The target was an AraC effector-binding domain-containing protein from Bacillales, and the sequence used may represent a single domain of it. Its site combined helix, strand and loop, with hydrophobic side chains lying among polar and charged ones.

Target sequence: METRTVEVEEFKIKGYGLKGPLSEIPGKWDVLNTELAEKDIVVEESFGLCLAMKDAEIHYIAGIKSNLAERLQNIEEAVVPAGKFIVAKVEGGISGIQSAFNELMKMDGIQLRNSFSFERYIHAEGSDGYEIEVWLPIE

The starting design was a helical minibinder of 94 residues: NNFDSYPAQRLALVLFLDFYEVALAFIAENGGRPTNDEIYEELERRFDEIVGNEADIRAWARAIGATPEEVIEIARQAMEAAYRQVLKERAAAQ

The binder's helix 1 lay across target residues M53, Q98, M105 and the loop around N114, while helix 3 met the target's K106 and L112, and helix 4 its D55 and A56. All structures and binding effects described here came from computation, not measurement.

The first trial made the edit Y6L in helix 1. The tyrosine had touched the target's C50, L51, M53 and N114 through S117, with hydrogen bonds to C50, N114 and S117. The edit was predicted to be helpful, and the variant became the working design. Leucine kept only the contacts with N114, S115 and F116, including the backbone hydrogen bond to N114, while binder V14 reached target F101. This smaller footprint did not readily explain the gain.

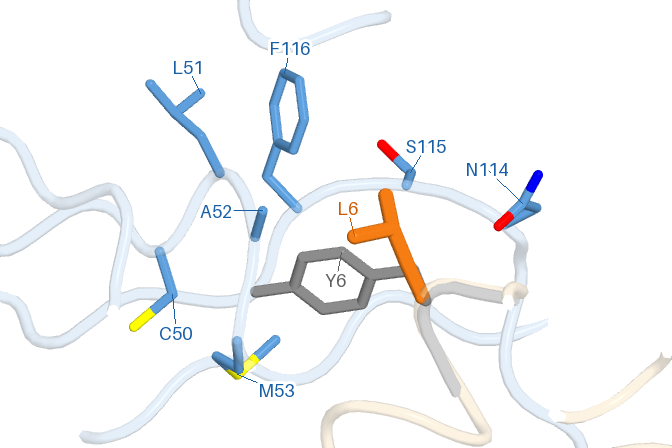
Y6L near target M53, N114 and F116, with the old side chain in gray, the new one in orange and target residues in blue. Throughout, dashed lines are the polar contacts of just the one model drawn; only those that persist from model to model count as bonds in the text.

Next came P7D/L11V/F16P, replacing residues that had rested against target L112 and N114, against M105, and against L22, D55 and A56, respectively. The combination was predicted to be very harmful and was dropped. The binder shifted, D7 and V11 made no stable contact, and P16 moved beside target N102. Lost hydrophobic contact and a proline within the helix may both have contributed.

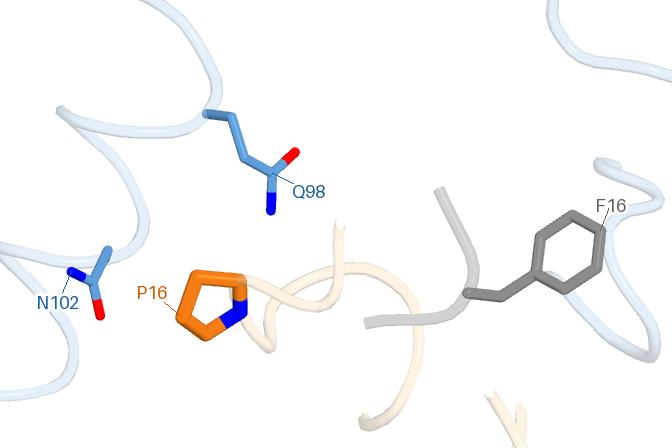
F16P near target Q98 and N102, with the old binder superimposed on the new pose.

L6N placed an amide where leucine had met the target's N114, S115 and F116. It was predicted to be harmless, but without a gain leucine stayed. Asparagine kept those neighbours and added a hydrogen bond to N114, perhaps offsetting its lower hydrophobicity.

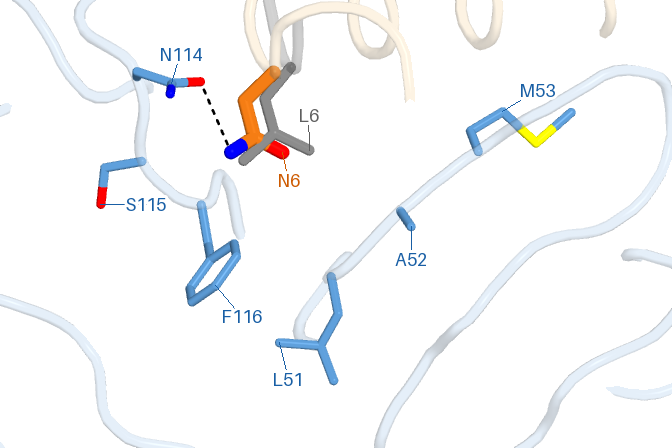
L6N beside target N114, S115 and F116.

In the fourth trial, L13R altered a helix 1 leucine lying against target L22 and M53. Predicted to be helpful, it joined Y6L in the working design. Arginine touched target M53, I58 and Q98, and binder R10 gained a hydrogen bond to Q98 as binder D18 lost one. No salt bridge appeared at position 13, so reach may have mattered more than charge.

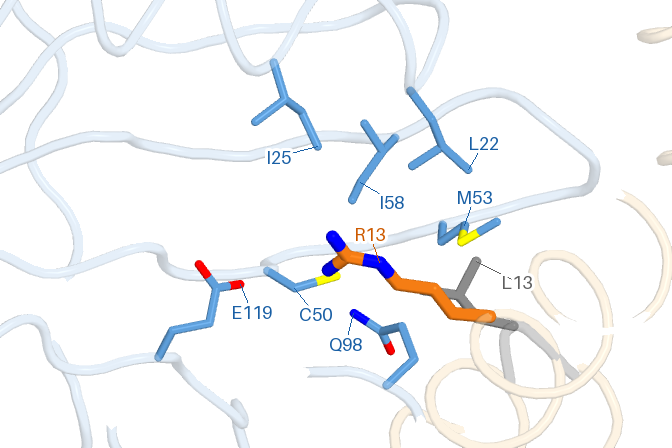
L13R among target L22, M53, I58 and Q98.

Q77R changed a helix 4 residue that had no lasting contact with the target. The edit was predicted to be harmful and was not kept. Arginine made no such contact either, leaving it unclear why binder R10, R13 and V14 all lost hold of target Q98.

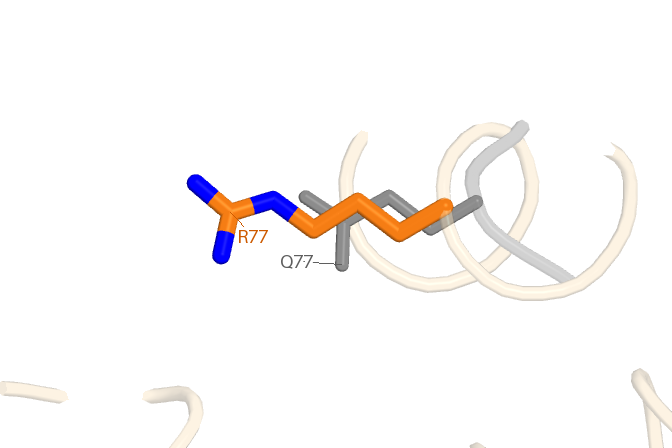
Q77R, with no target residue near enough to be drawn.

In helix 3, W60R replaced a tryptophan that hydrogen-bonded to target N102 and leaned against both N102 and K106. This was predicted to be harmful, and tryptophan was retained. Arginine preserved the hydrogen bond but brought a positive charge close to K106, probably a poor exchange for a broad, neutral ring.

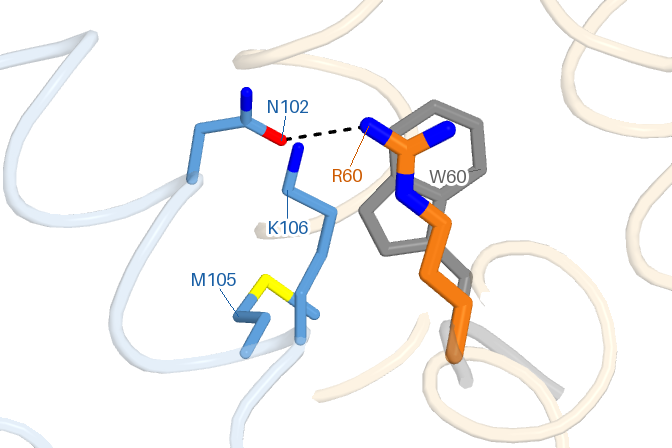
W60R beside target N102, M105 and K106.

L11F enlarged a helix 1 side chain in contact with target M105. It was set aside after being predicted to be strongly harmful. Phenylalanine only grazed M105, and binder R10 and R13 lost contacts, suggesting that the ring fitted poorly where leucine had sat.

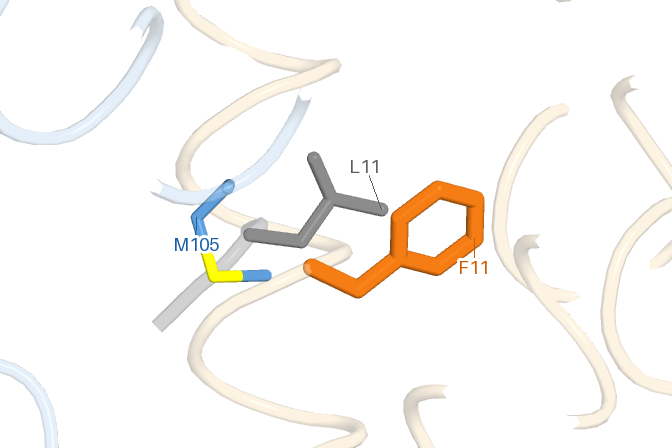
L11F next to target M105.

The eighth trial, R10P, removed an arginine that hydrogen-bonded to target Q98 and S117 and lay along F101, M105, L112 and L136. The substitution was predicted to be harmless, though it was not adopted. Proline still met M105, L112 and L136, and the arginine's hydrogen bonds were apparently dispensable.

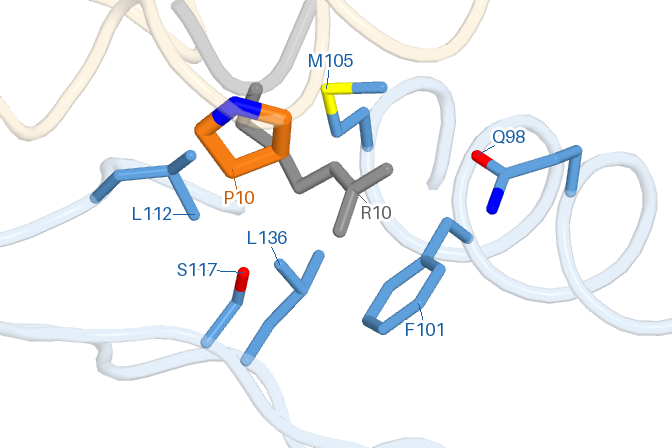
R10P among target F101, M105, L112 and L136.

L6N was then tried with R13 present, again replacing the leucine against target N114, S115 and F116. This time it was predicted to be very harmful, and leucine remained. Asparagine held only the backbone hydrogen bond to N114, the binder moved, and its Q9 lost a hydrogen bond to the backbone of target M53. Tolerance of a polar residue here seemed to depend on position 13.

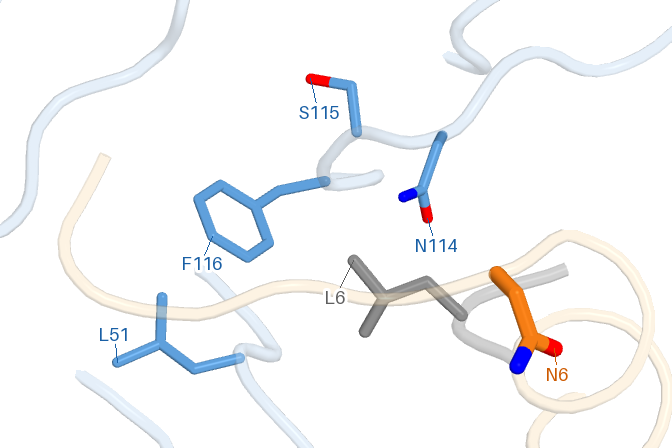
L6N near target L51, N114, S115 and F116.

R10Q shortened and neutralized the side chain that spanned target Q98, S117 and the hydrophobic patch around M105. Predicted to be harmless, it left the working design unchanged. Glutamine kept the S117 hydrogen bond and the L112 contact, while binder R13 hydrogen-bonded to Q98 and reached target F101, possibly in compensation.

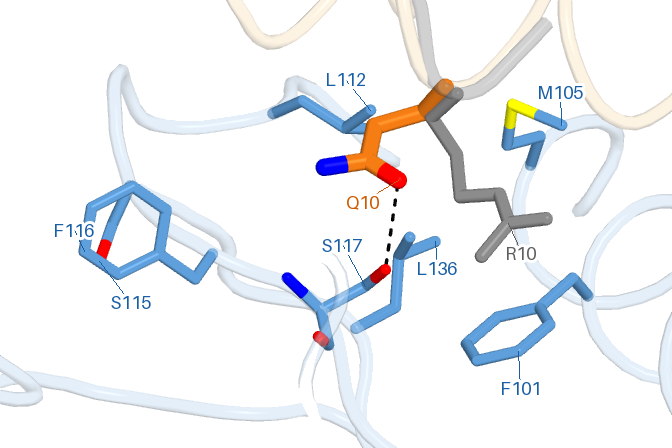
R10Q among target F101, M105, L112 and S117.

R10L/V14T/W60A changed the same arginine, a valine touching target Q98, N102 and M105, and the tryptophan against N102 and K106. Together these were predicted to be harmful, and none was kept. L10 still occupied the hydrophobic patch, but T14 touched only N102 and A60 had no stable partner. Thinner coverage of the target helix was a plausible cause, although no single edit could be blamed.

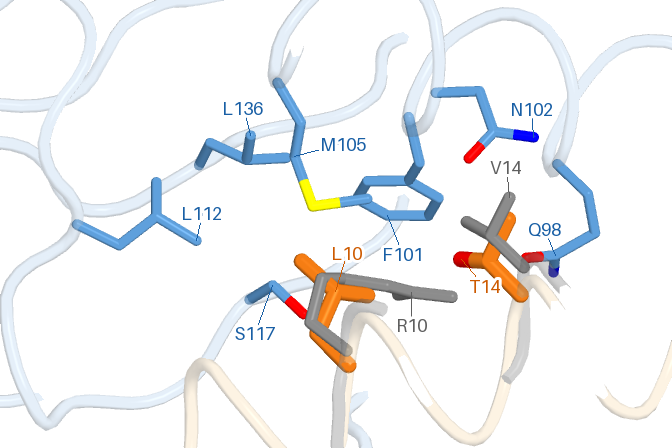
R10L and V14T facing target Q98, F101, N102 and M105.

The twelfth trial, L17K/A63I/Q85F, involved three helices. Binder L17 had touched target Q98, A63 had touched M105 and shared a backbone hydrogen bond with L112, and Q85 had met A56. The set was predicted to be severely harmful and was discarded. I63 kept the backbone bond and F85 stayed against A56, but K17 scarcely reached Q98 and the binder shifted. Either the new charge or the added bulk could have displaced it.

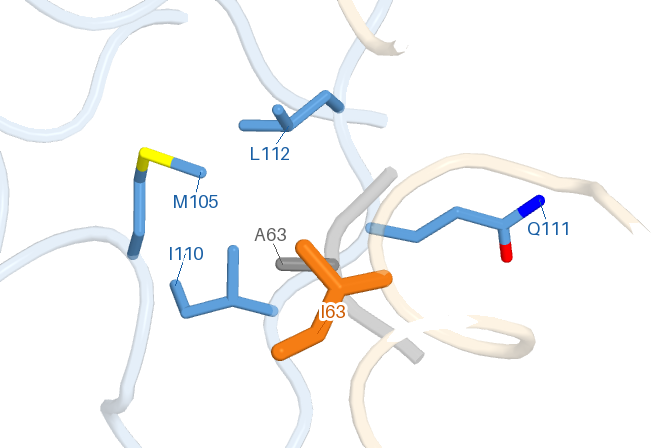
A63I beside target M105, I110, Q111 and L112.

F16V/A59I/A81N replaced a ring lying against target L22, M53 and A56, along with alanines next to target K106 and D55. This variant was predicted to be very harmful and went no further. V16 reached only M53, whereas I59 still met K106 and N81 touched D55 and A56. Losing the ring's coverage may have mattered, but the edits were not separated.

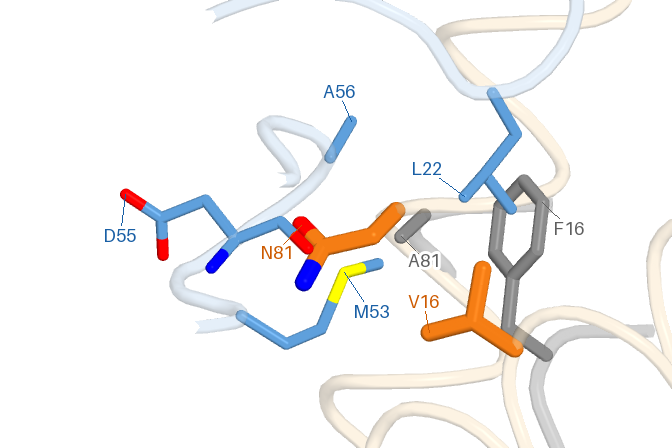
F16V and A81N near target L22, M53, D55 and A56.

A59D changed only the helix 3 alanine beside target K106. It was predicted to be harmless and was not taken up. Aspartate touched the lysine without forming a salt bridge, which may be why the opposite charge brought no advantage.

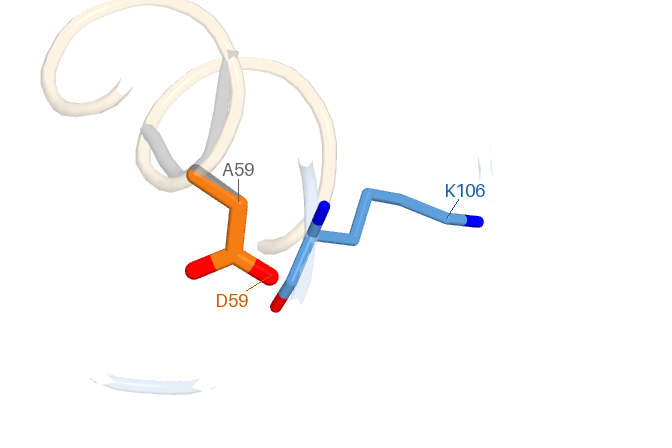
A59D beside target K106.

With A59L, the same alanine against K106 gave way to a larger hydrophobic residue. The edit was predicted to be highly harmful and was rejected. Leucine still touched K106, but binder R10, R13 and V14 lost their contacts with target Q98, as they had in the variant containing A59I. Hydrophobic bulk on helix 3 may have disturbed the seating of helix 1.

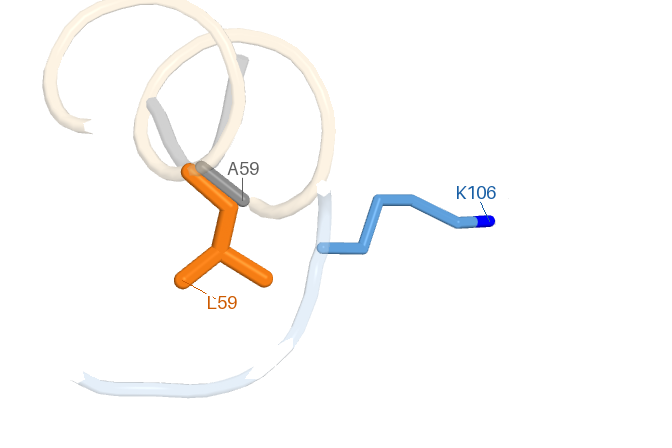
A59L beside target K106.

A59S added just a hydroxyl to the alanine facing K106. Serine was predicted to be harmless, with no gain to displace alanine. It kept the contact, and binder R62 gained a hydrogen bond to the backbone of target M105. Small or polar side chains seemed to fit here.

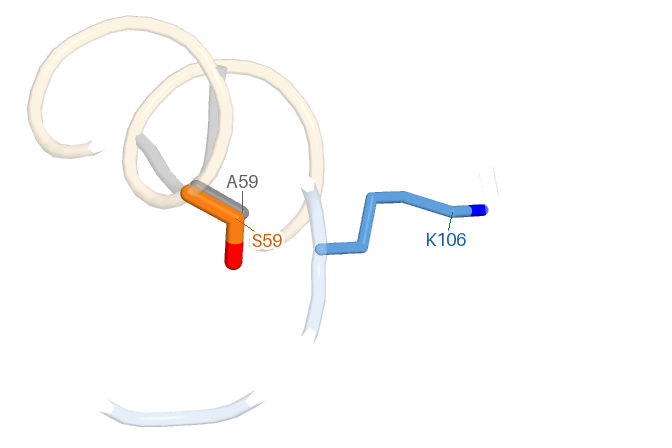
A59S beside target K106.

R13A cut back the arginine that reached target M53, I58 and Q98. The truncation was predicted to be very harmful and was not carried forward. Alanine touched only M53, and binder R10 and V14 lost contact with Q98, consistent with a need for a side chain long enough to bridge the target's strands and helix.

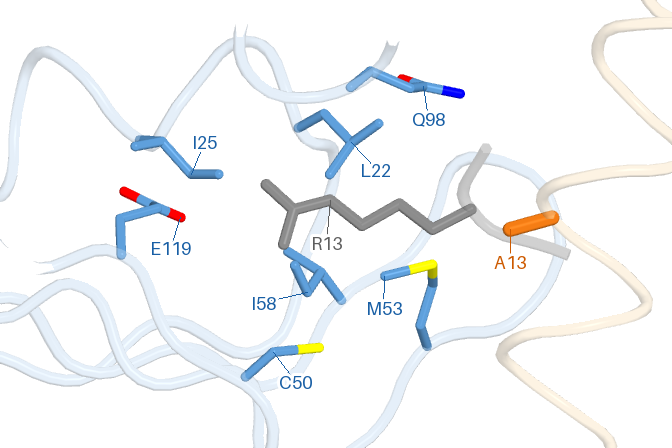
R13A among target L22, M53, I58 and Q98.

L6F/R13L/L17T changed the leucine against target N114, S115 and F116, the arginine against M53, I58 and Q98, and the leucine beside Q98. The combination was predicted to be helpful and became the working design. F6 and T17 kept their predecessors' contacts, while L13 touched target L22 as well as M53, I58 and Q98. Leucine could thus cover the arginine's partners in this setting, though the gain could not be assigned to one edit.

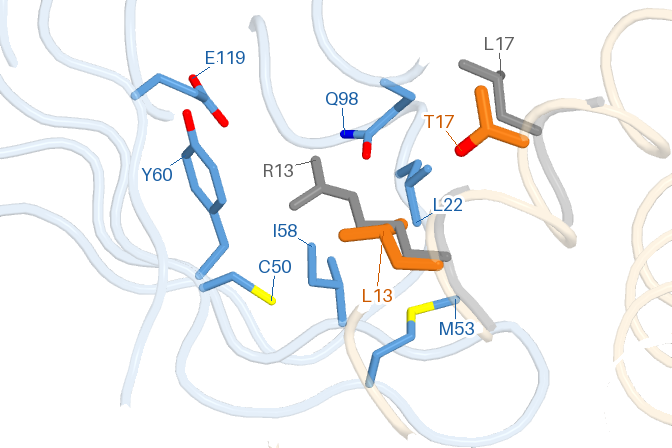
R13L and L17T near target L22, M53, I58 and Q98.

This variant was the best overall. It differed from the start only by Y6F/L17T, yet was predicted to be a far better binder, with a confidently modelled interface.

Final sequence: NNFDSFPAQRLALVLFTDFYEVALAFIAENGGRPTNDEIYEELERRFDEIVGNEADIRAWARAIGATPEEVIEIARQAMEAAYRQVLKERAAAQ

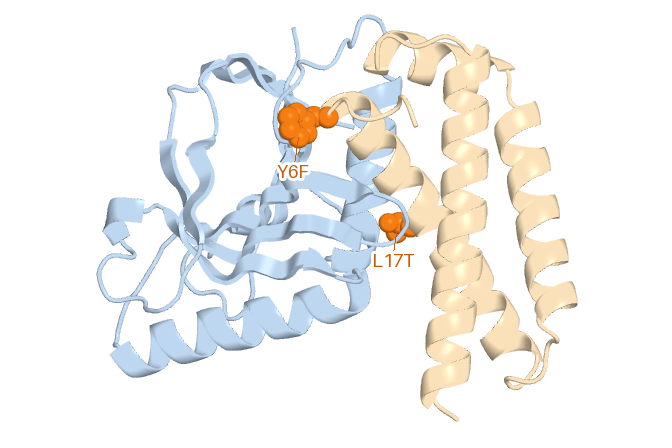
The final complex, with the target in pale blue, the binder in pale orange and the side chains that differ from the start as orange spheres.

Taken together, the predictions favored an interface carried by helix 1. They preferred leucine or phenylalanine at binder position 6 against the target's N114 loop, leucine at 11 against target M105, and a side chain at 13 long enough to span target M53, I58 and Q98. Binder V14 and F16 appeared worth keeping and threonine suited position 17, although these positions were changed only in combinations. Position 10 was more permissive, accepting proline or glutamine. On helix 3, the predictions favored tryptophan at 60 against target N102 and K106, with a small or polar residue at 59. They argued against hydrophobic bulk at 59, phenylalanine at 11, alanine at 13 and arginine at 60 or 77, and against relying on asparagine at 6, which was tolerated in only one background.